The target here is the Phage ABA sandwich domain-containing protein from Bacteroidota, and the chain studied may be only one domain of it. The binder is a nanobody, a small single-domain antibody that usually meets its target through three loops, CDR1, CDR2 and CDR3. Residues in both proteins are numbered straight along the chains shown.

Target sequence: MTKEERLKLSREPIIWTGDLLDDCTAEWAGLMLRAEWMDEEYWWWAVYDMVNNEETVDSSNEYESIFIGAAAARAKAESVAGAYLAKILTT

Starting nanobody: QVQLQESGGGLVQPGGSLRLSCAASGTTVNLGVMGWYRQAPGKERELVASIFKGGSTRYAESVEGRFTISRDNVKNTLYLQMNSLKPEDTAMYYCRDPEHRSWGQGTQVTVSS

A model of the two together, with the target as the first chain:
């Protein structure tokens, strides 16, 4: 996938699939975004660059004692994904 | 990929102890957040304990002070030391690695006199 193809795809909305109450995923512009329930007030999240050897862009693994709910975890992953993509498309 | 295998369950009397193990194999150099879950018949799965990449730990209120989660990064093994066991701890216990979307088959813990 080229940078130009990723730019085109980045104009589309991020669509989450799977179980929004347990384990859900979004594929967006060559990125994979994930959010997974761990308990009522703690959701695990991650962003991977599937174009760059499935490299982890960022995830909950890099933080401790962060309590975020379902929507907040998805929003965090989306924010990370957008910032990362903007960075790699300008370099 | 990471594969997980739980062991160490069994039948134990109230007040007894068990140590559960979860052996992780595959690409395990940088294990992240992992947890132990349990599910009793007719109940929803619940997070019992979690361990973070930096080594801090978190427990469900129902097990705090009785259970201890730990990880051996040389053996790539997650442990749950369970002390002062109660009948309400009876459940199937699973380890989970959210990053690798892995569940094992679970190990049964039964606390009964």
């Amino acid at each position: 996938m080229t940078k130009e193809e990723r730019l085109k795809l980045s104009r589309e909305p991020i669509i989450w699939t799977g179980d929004l109450l347990d384990d859900c995923t979004a594929e967006w512009a060559g990125l994979m975004l994930r959010a997974e329930w761990m308990d009522e007030e703690y959701w695990w999240w991650a962003v991977y660059d599937m174009v760059n050897n499935e490299e982890t862009v960022d995830s909950s693994n890099e933080y401790e004692s962060i309590f975020i709910g379902a929507a907040a975890a998805r929003a965090k992953a989306e924010s990370v994904a957008g910032a990362y993509l903007a960075k790699i498309l300008t370099t | 990929q990471v594969q997980l295998q739980e062991s160490g369950g069994g039948l134990v009397q109230p007040g007894g102890s068990l140590r559960l193990s979860c052996a992780a194999s595959g690409t395990t150099v940088n294990l992240g957040v992992m947890g132990w879950y349990r599910q009793a018949p007719g109940k929803e799965r619940e997070l019992v304990a979690s361990i973070f990449k930096g080594g801090s730990t978190r427990y469900a209120e129902s097990v705090e002070g009785r259970f201890t989660i730990s990880r051996d990064n040389v053996k790539n093994t997650l442990y749950l030391q369970m002390n002062s066991l109660k009948p309400e701890d009876t459940a199937m216990y699973y380890c989970r690695d959210p990053e690798h979307r892995s569940w094992g088959q679970g190990t049964q813990v039964t606390v009964s006199s």

All structures and outcomes below are computed, not measured: a structure prediction model's confidence in the interface decides how each design ranks. Whether any of these designs really binds is unknown.

In the starting model, the nanobody lies across a patch made of target strands, a short stretch of helix and the loop after it. CDR1 supplies V33, which packs on target residues M38, W44 and N61 and makes a backbone hydrogen bond to N61. CDR2 runs along the helix and loop: F52 packs on Y42 and E64, K53 forms a salt bridge with E62, and G54 and S56 both hydrogen-bond to E64, G54 through its backbone. R58 pairs with D39. CDR3 lies over the strands, where R96 and R101 face the acidic D23 (R96 also meets E36), while P98 and E99 sit against W44. The patch is therefore mixed, with greasy and aromatic residues in the middle and acidic ones around them.

The first round makes three mutations, V33->I in CDR1, K53->R in CDR2 and E99->D in CDR3. V33 and K53 have the contacts just described, and E99 hydrogen-bonds to Y48 and N61, packs on W44 and makes a backbone hydrogen bond to R34. The model ranks the new design far higher, and it becomes the best design so far. I33 keeps the contacts of V33 and adds packing on S60, R53 keeps the salt bridge with E62, and D99 trades its backbone bond to R34 for one to Y48. Isoleucine is slightly larger than valine, which may help it fill the space near the helix, but the three mutations can't be credited separately.

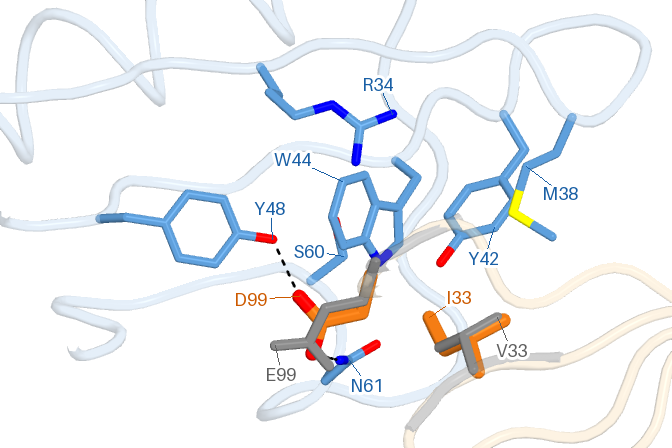
V33->I and E99->D, shown with target residues M38, W44, Y48 and N61; the old side chains are gray, the new ones orange and the target's residues blue. Throughout, dashed lines are the polar contacts of just the one model drawn; the text follows the consensus of the predictions, so the two can differ.

The second round joins G54->L in CDR2 to P98->V in CDR3. G54 has no side chain to offer and touches E64 through its backbone; P98 packs on W44 and makes a backbone hydrogen bond to R34. The predicted effect is strongly negative, so both mutations are dropped. Yet L54 keeps the backbone bond and adds packing on E64, V98 keeps everything P98 had, and the only loss is I33's packing on N61. These contacts don't account for so large a drop.

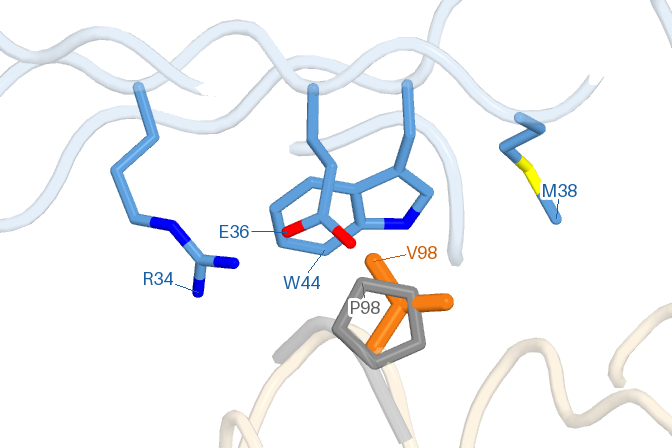
P98->V, with target residues R34, E36, M38 and W44.

P98->V is tried again in the third round, now with T28->V, a CDR1 position with no steady contact to the target. The pair is expected to hurt binding, though less severely than the previous one, and the best design so far stands. V28 still touches nothing steadily and V98 again repeats the contacts of P98. S56 and D99 even gain backbone hydrogen bonds, to E64 and R34, while I33 again loses N61. Here too, the contacts leave the result unexplained.

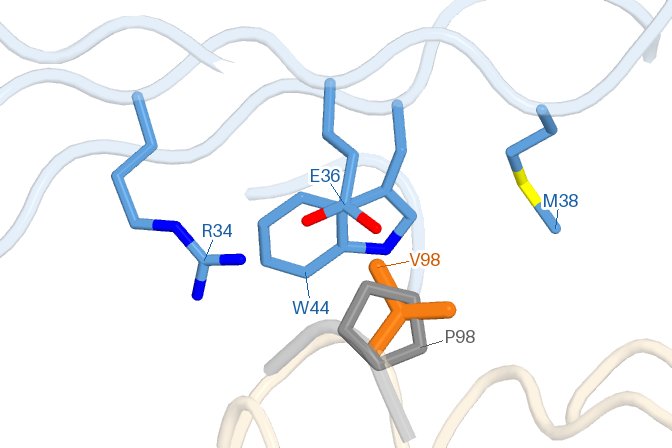
P98->V, in the company of T28->V, with target residues R34, E36, M38 and W44.

The fourth round changes three residues, G32->L and I33->L in CDR1 and F52->V in CDR2. G32 only grazes N61, I33 packs on M38, W44, S60 and N61, and F52 packs on Y42 and E64. By the model, this design is far less likely to bind, and the best design so far is kept. The model no longer settles on one placement for the nanobody, so no new contacts can be read. One possible reason is that all three mutations reshape the greasy surface at once, but they can't be told apart.

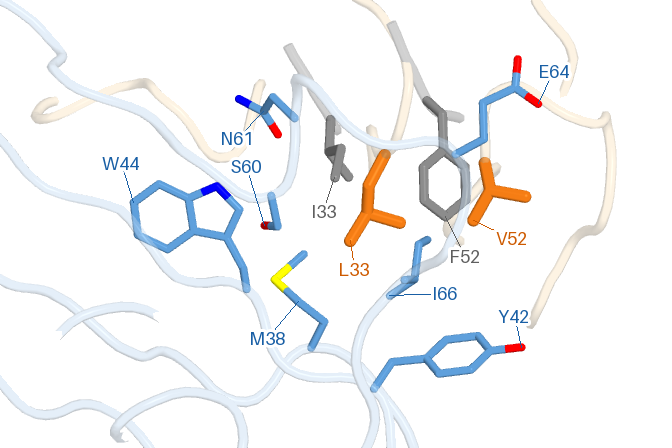
I33->L and F52->V, with target residues M38, Y42, W44, N61 and E64.

Next, I33->L returns with a milder partner, S56->T in CDR2. S56 hydrogen-bonds to E64, and threonine can do the same with one extra methyl group. The design ranks lower, and neither mutation is kept. T56 does hold its hydrogen bond to E64. L33 still packs on M38 and W44 and keeps its backbone bond to N61, but it no longer packs on S60 or N61. Leucine has the same number of atoms as isoleucine but branches at a different point, so it may fit this spot less well.

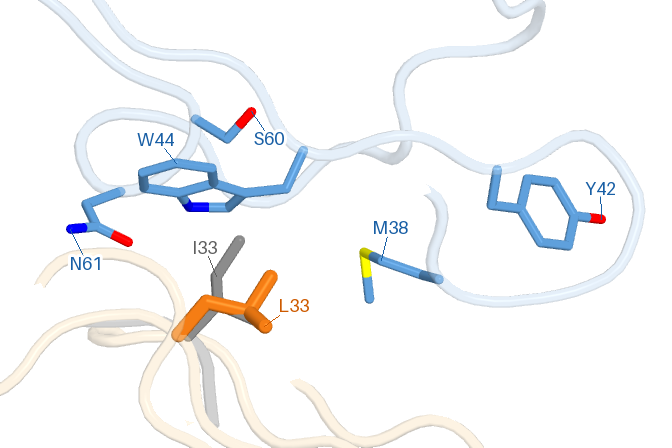
I33->L, with target residues M38, W44, S60 and N61.

The sixth round pairs G54->A in CDR2 with R96->Q in CDR3. G54 offers its backbone to E64, while R96 forms a salt bridge with E36 and also lies near R34, which carries the same charge. The pair is predicted to diminish binding greatly, and the best design so far is unchanged. The placement becomes too uncertain to read. Glutamine is polar but neutral, so the loss of R96's charge opposite E36 is a plausible cause, though G54->A may share the blame.

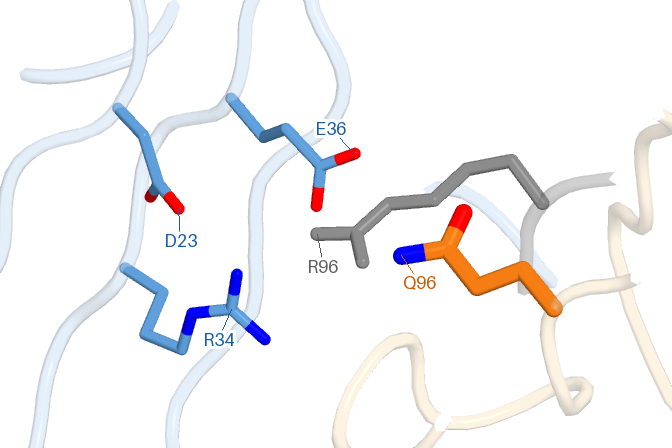
R96->Q, with target residues D23, R34 and E36.

Two CDR2 residues change in the seventh round, R53->I and S56->Y. R53 holds the salt bridge with E62, and S56 the hydrogen bond to E64. The predicted effect is negative, and large, so R53 and S56 stay. I53 packs on N61 but can't pair with E62, and Y56 hardly meets E64 at all. The likely reason is that a greasy side chain has replaced a charged one beside an acidic residue, with the hydrogen bond to E64 lost as well.

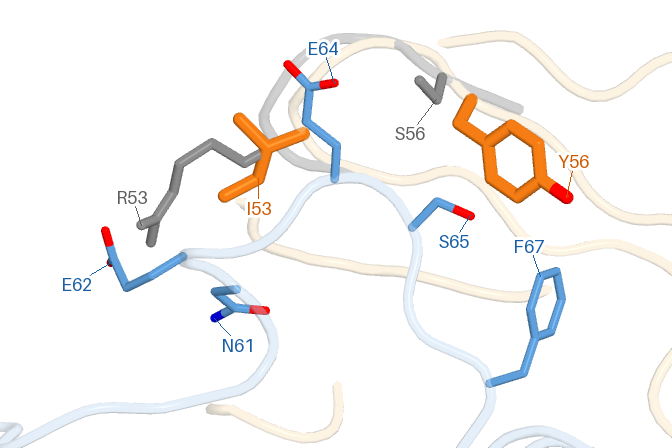
R53->I and S56->Y, with target residues N61, E62 and E64.

The eighth round makes four mutations: G32->R in CDR1, and G55->V, S56->N and R58->N in CDR2. G32 and G55 make only slight contact, with N61 and E64 respectively. S56 hydrogen-bonds to E64, and R58 forms a salt bridge with D39 and packs on F67. The model ranks this design far lower, and none of the four is adopted. No dependable placement comes out. Asparagine has no charge to offer D39, which may matter, but with four changes the cause stays open.

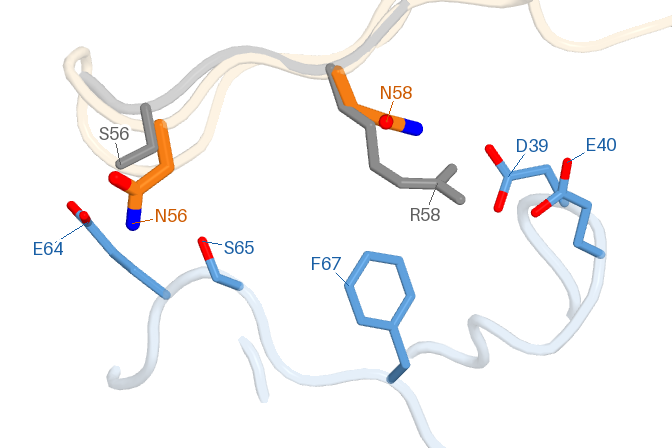
R58->N and S56->N, laid onto the earlier design's pose, with target residues D39, E64 and F67.

The ninth round is spread over all three loops, with I33->L, F52->Y, R53->L and R101->I. I33, F52 and R53 have the contacts already described, and R101 hydrogen-bonds to T25 and packs on R34 despite their like charges. The set is expected to hurt binding badly, so the best design so far goes on unaltered. Again the model finds no placement it trusts. R53->L removes the positive charge facing E62, just as R53->I does, and that may be part of the cause.

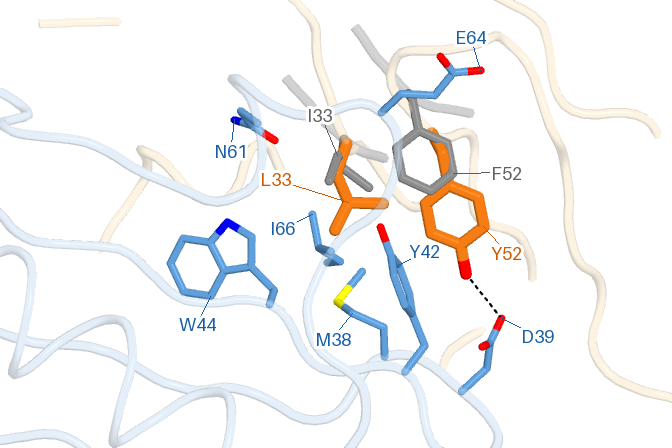
I33->L and F52->Y, with target residues M38, Y42, W44, N61 and E64.

The tenth round takes R53->K, G54->L and S56->I in CDR2 together with D99->E in CDR3. R53 pairs with E62, G54 and S56 both bond to E64, and D99 packs on W44 and hydrogen-bonds to Y48 and N61. By the model the combination is much less likely to bind, and it is set aside. K53 keeps the salt bridge and E99 keeps W44 and N61, but E99 loses Y48, L54 loses its backbone bond to E64, and I56 can only pack on E64. Isoleucine can't form a side-chain hydrogen bond, which may contribute.

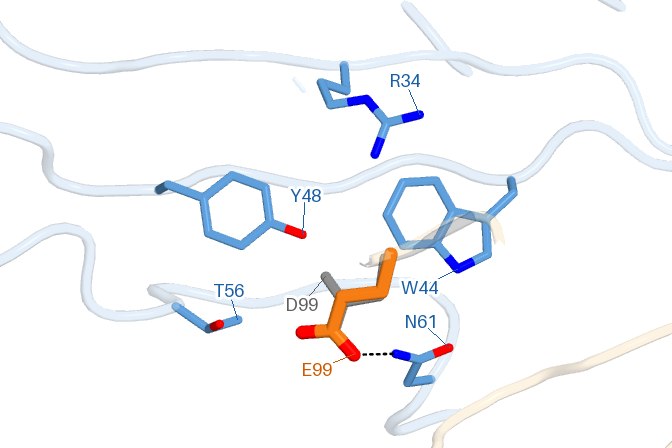
D99->E, with target residues R34, W44, Y48 and N61.

The eleventh round combines F52->V and G54->L in CDR2 with P98->V and D99->E in CDR3. F52 packs on Y42 and E64, G54 bonds to E64 through its backbone, P98 packs on W44, and D99 has the contacts given above. This design ranks higher, and all four mutations enter the best design so far. V52 now touches only E64, while L54 packs on Y63 and E64. V98 packs on M38 as well as W44, and E99 keeps its hydrogen bonds to Y48 and N61 and regains the backbone bond to R34. S56 loses its hydrogen bond to E64. The added greasy contact from L54 and V98 may help, but G54->L, P98->V and D99->E have each appeared in lower-ranked sets, so their value seems to depend on their partners.

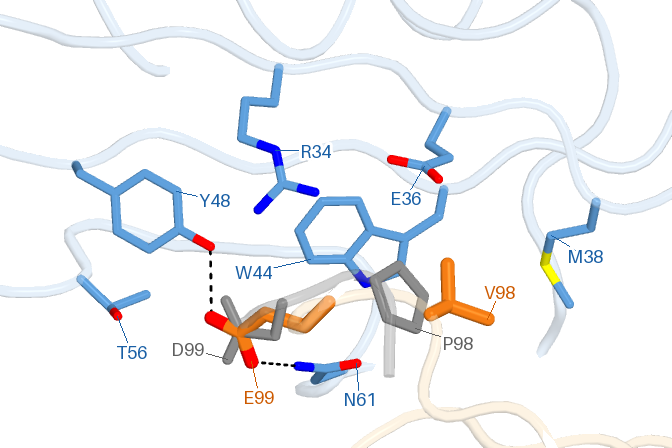
D99->E and P98->V, with target residues R34, M38, W44, Y48 and N61.

The twelfth round makes two CDR2 mutations, S50->P and V52->F, the second restoring the original residue. S50 only brushes M38 and I66, and V52 packs on E64. The pair is predicted to boost binding, and this becomes the best design so far. P50 touches as little as S50 did, whereas F52 now reaches S65 and I66 as well as E64. Phenylalanine is a larger greasy side chain, a likely reason for the wider contact, although S50->P may also contribute.

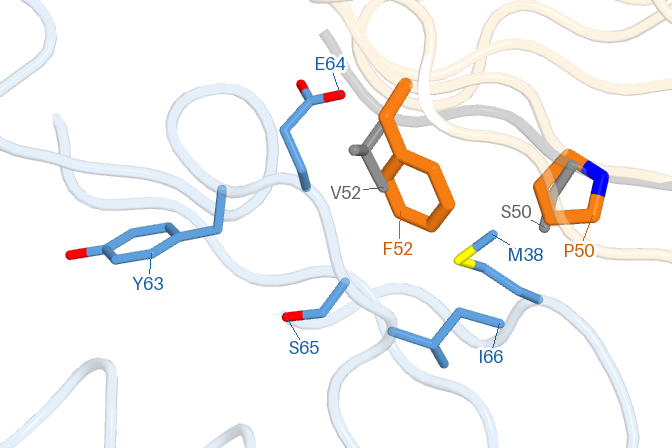
V52->F and S50->P, with target residues M38, E64, S65 and I66.

G32->K in CDR1 and L54->P in CDR2 make up the thirteenth round. G32 barely reaches N61; L54 packs on E64 and makes a backbone hydrogen bond to it. The predicted effect is strongly negative, and both residues revert. No contacts can be read with confidence. Proline is rigid and may stop the loop from holding its shape, but the new charge at position 32 could matter too.

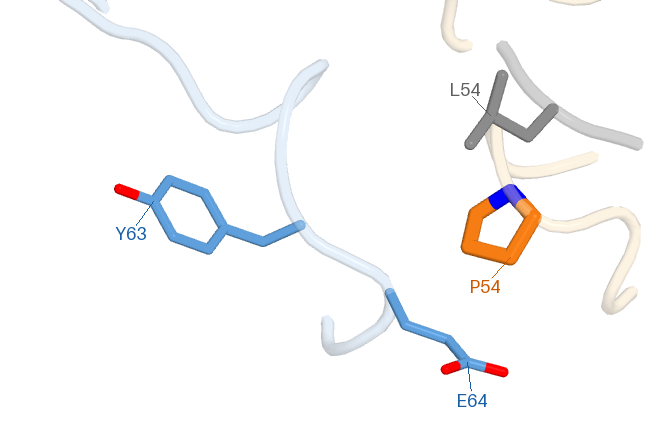
L54->P, with target residues Y63 and E64.

Three CDR2 residues change in the fourteenth round: F52->Y, S56->G and R58->L. F52 packs on E64, S65 and I66. S56 now meets E64 with both its side chain and its backbone, and R58 makes only light contact with E64 and I66. The design ranks far lower, and the best design so far remains in place. Y52 loses S65, G56 keeps only its backbone bond, and L58 touches nothing steadily. Glycine has no side chain with which to bond E64, a probable part of the loss.

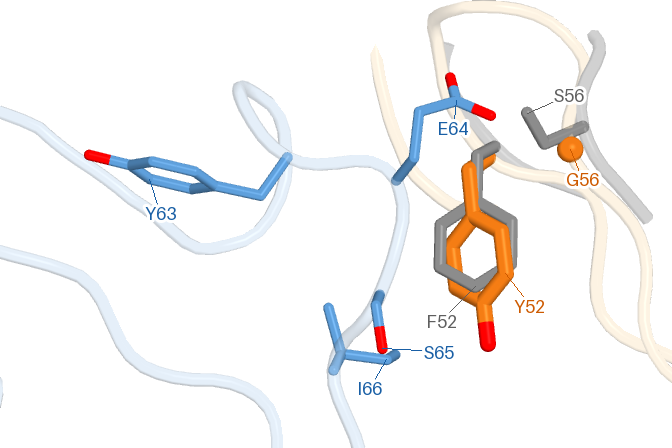
F52->Y and S56->G, with target residues E64, S65 and I66.

The fifteenth round sets R53->T in CDR2 beside R96->Y in CDR3. R53 pairs with E62, packs on N61 and makes a backbone bond to E64; R96 pairs with E36 and hydrogen-bonds to the backbone of W37. The model expects this to hurt, though not as drastically as the previous round, and both arginines are retained. T53 finds a hydrogen bond to the backbone of N61 but has no charge for E62, and Y96 scarcely meets E36. Losing two positive charges beside two glutamates is the likely reason.

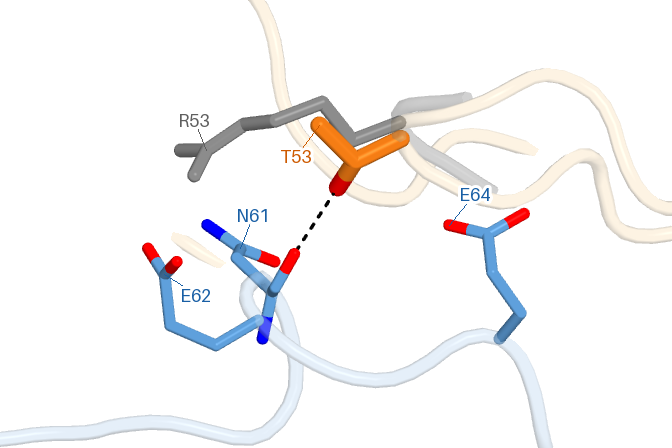
R53->T, with target residues N61, E62 and E64.

The sixteenth round tries L54->V in CDR2 and R96->P in CDR3. L54 packs on E64 and bonds to it through its backbone, and R96 has the contacts just described. The pair is much less likely to bind, by the model, and is rejected. The placement is again too uncertain to interpret. Proline can't replace arginine's charge opposite E36, which may be the larger fault, but L54->V can't be cleared.

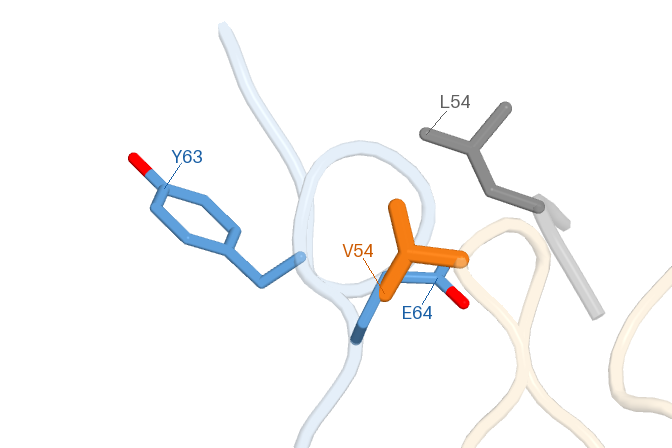
L54->V, laid onto the earlier design's pose, with target residues Y63 and E64.

The seventeenth round changes F52->W and S56->Q in CDR2, and V98->I and R101->M in CDR3. F52 and S56 have the contacts seen above, V98 packs on M38 and W44, and R101 now forms salt bridges with D23 and E36. The set is predicted to diminish binding greatly, and the best design so far is untouched. No trustworthy placement remains. Methionine is uncharged and can't pair with D23 or E36, a reasonable suspect among four.

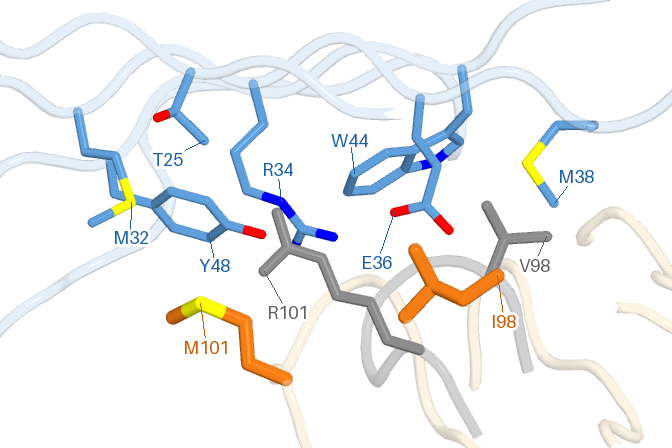
V98->I and R101->M, with target residues D23's neighbors T25, R34, E36, M38 and W44.

The overall best is therefore the design from the twelfth round, which the model ranks far above the start. It differs from the start by V33->I, S50->P, K53->R, G54->L and P98->V; positions 52 and 99 have returned to their original residues.

Final nanobody: QVQLQESGGGLVQPGGSLRLSCAASGTTVNLGIMGWYRQAPGKERELVAPIFRLGSTRYAESVEGRFTISRDNVKNTLYLQMNSLKPEDTAMYYCRDVEHRSWGQGTQVTVSS

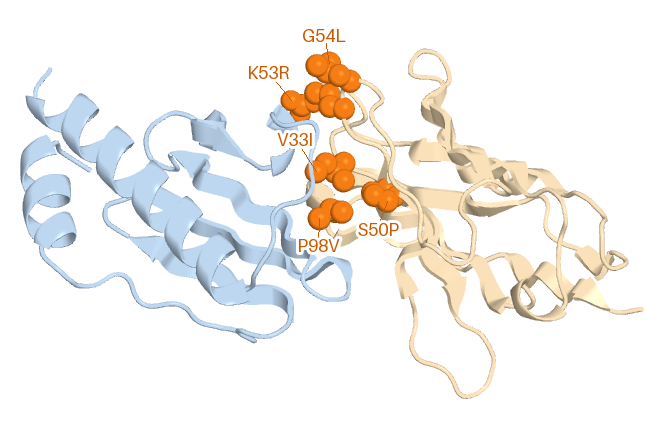
The whole final complex, with the target in pale blue, the binder in pale orange and the side chains that differ from the start as orange spheres.

What does this target want from a binder? The predictions favor positive charge where the target is acidic. Arginine at 53 faces E62, at 96 faces E36, and at 101 faces D23 and E36. Every set that replaces one of these with an uncharged residue ranks lower. Lysine at 53 also keeps the salt bridge, so its one appearance in a lower-ranked set doesn't count firmly against it.

Around the center, the predictions favor greasy side chains of particular shapes: isoleucine at 33, near S60 and N61; phenylalanine at 52, over E64, S65 and I66; and valine at 98, on M38 and W44. Leucine at 33, and tyrosine or tryptophan at 52, appear only in lower-ranked sets. Position 54 depends on context, since leucine there falls in two sets and rises in a third, as does valine at 98. At 99 an acid suits the site, and both aspartate and glutamate can reach Y48 and N61.

Small, polar serine at 56 is the safest choice beside E64, since all six replacements tried there sit in lower-ranked sets. The model also gives reason to avoid bulk or charge at G32, and to avoid proline at 54 or 96. No mutation was tested alone, so these are leanings, not proofs; testing them singly would show which ones carry the predicted gain.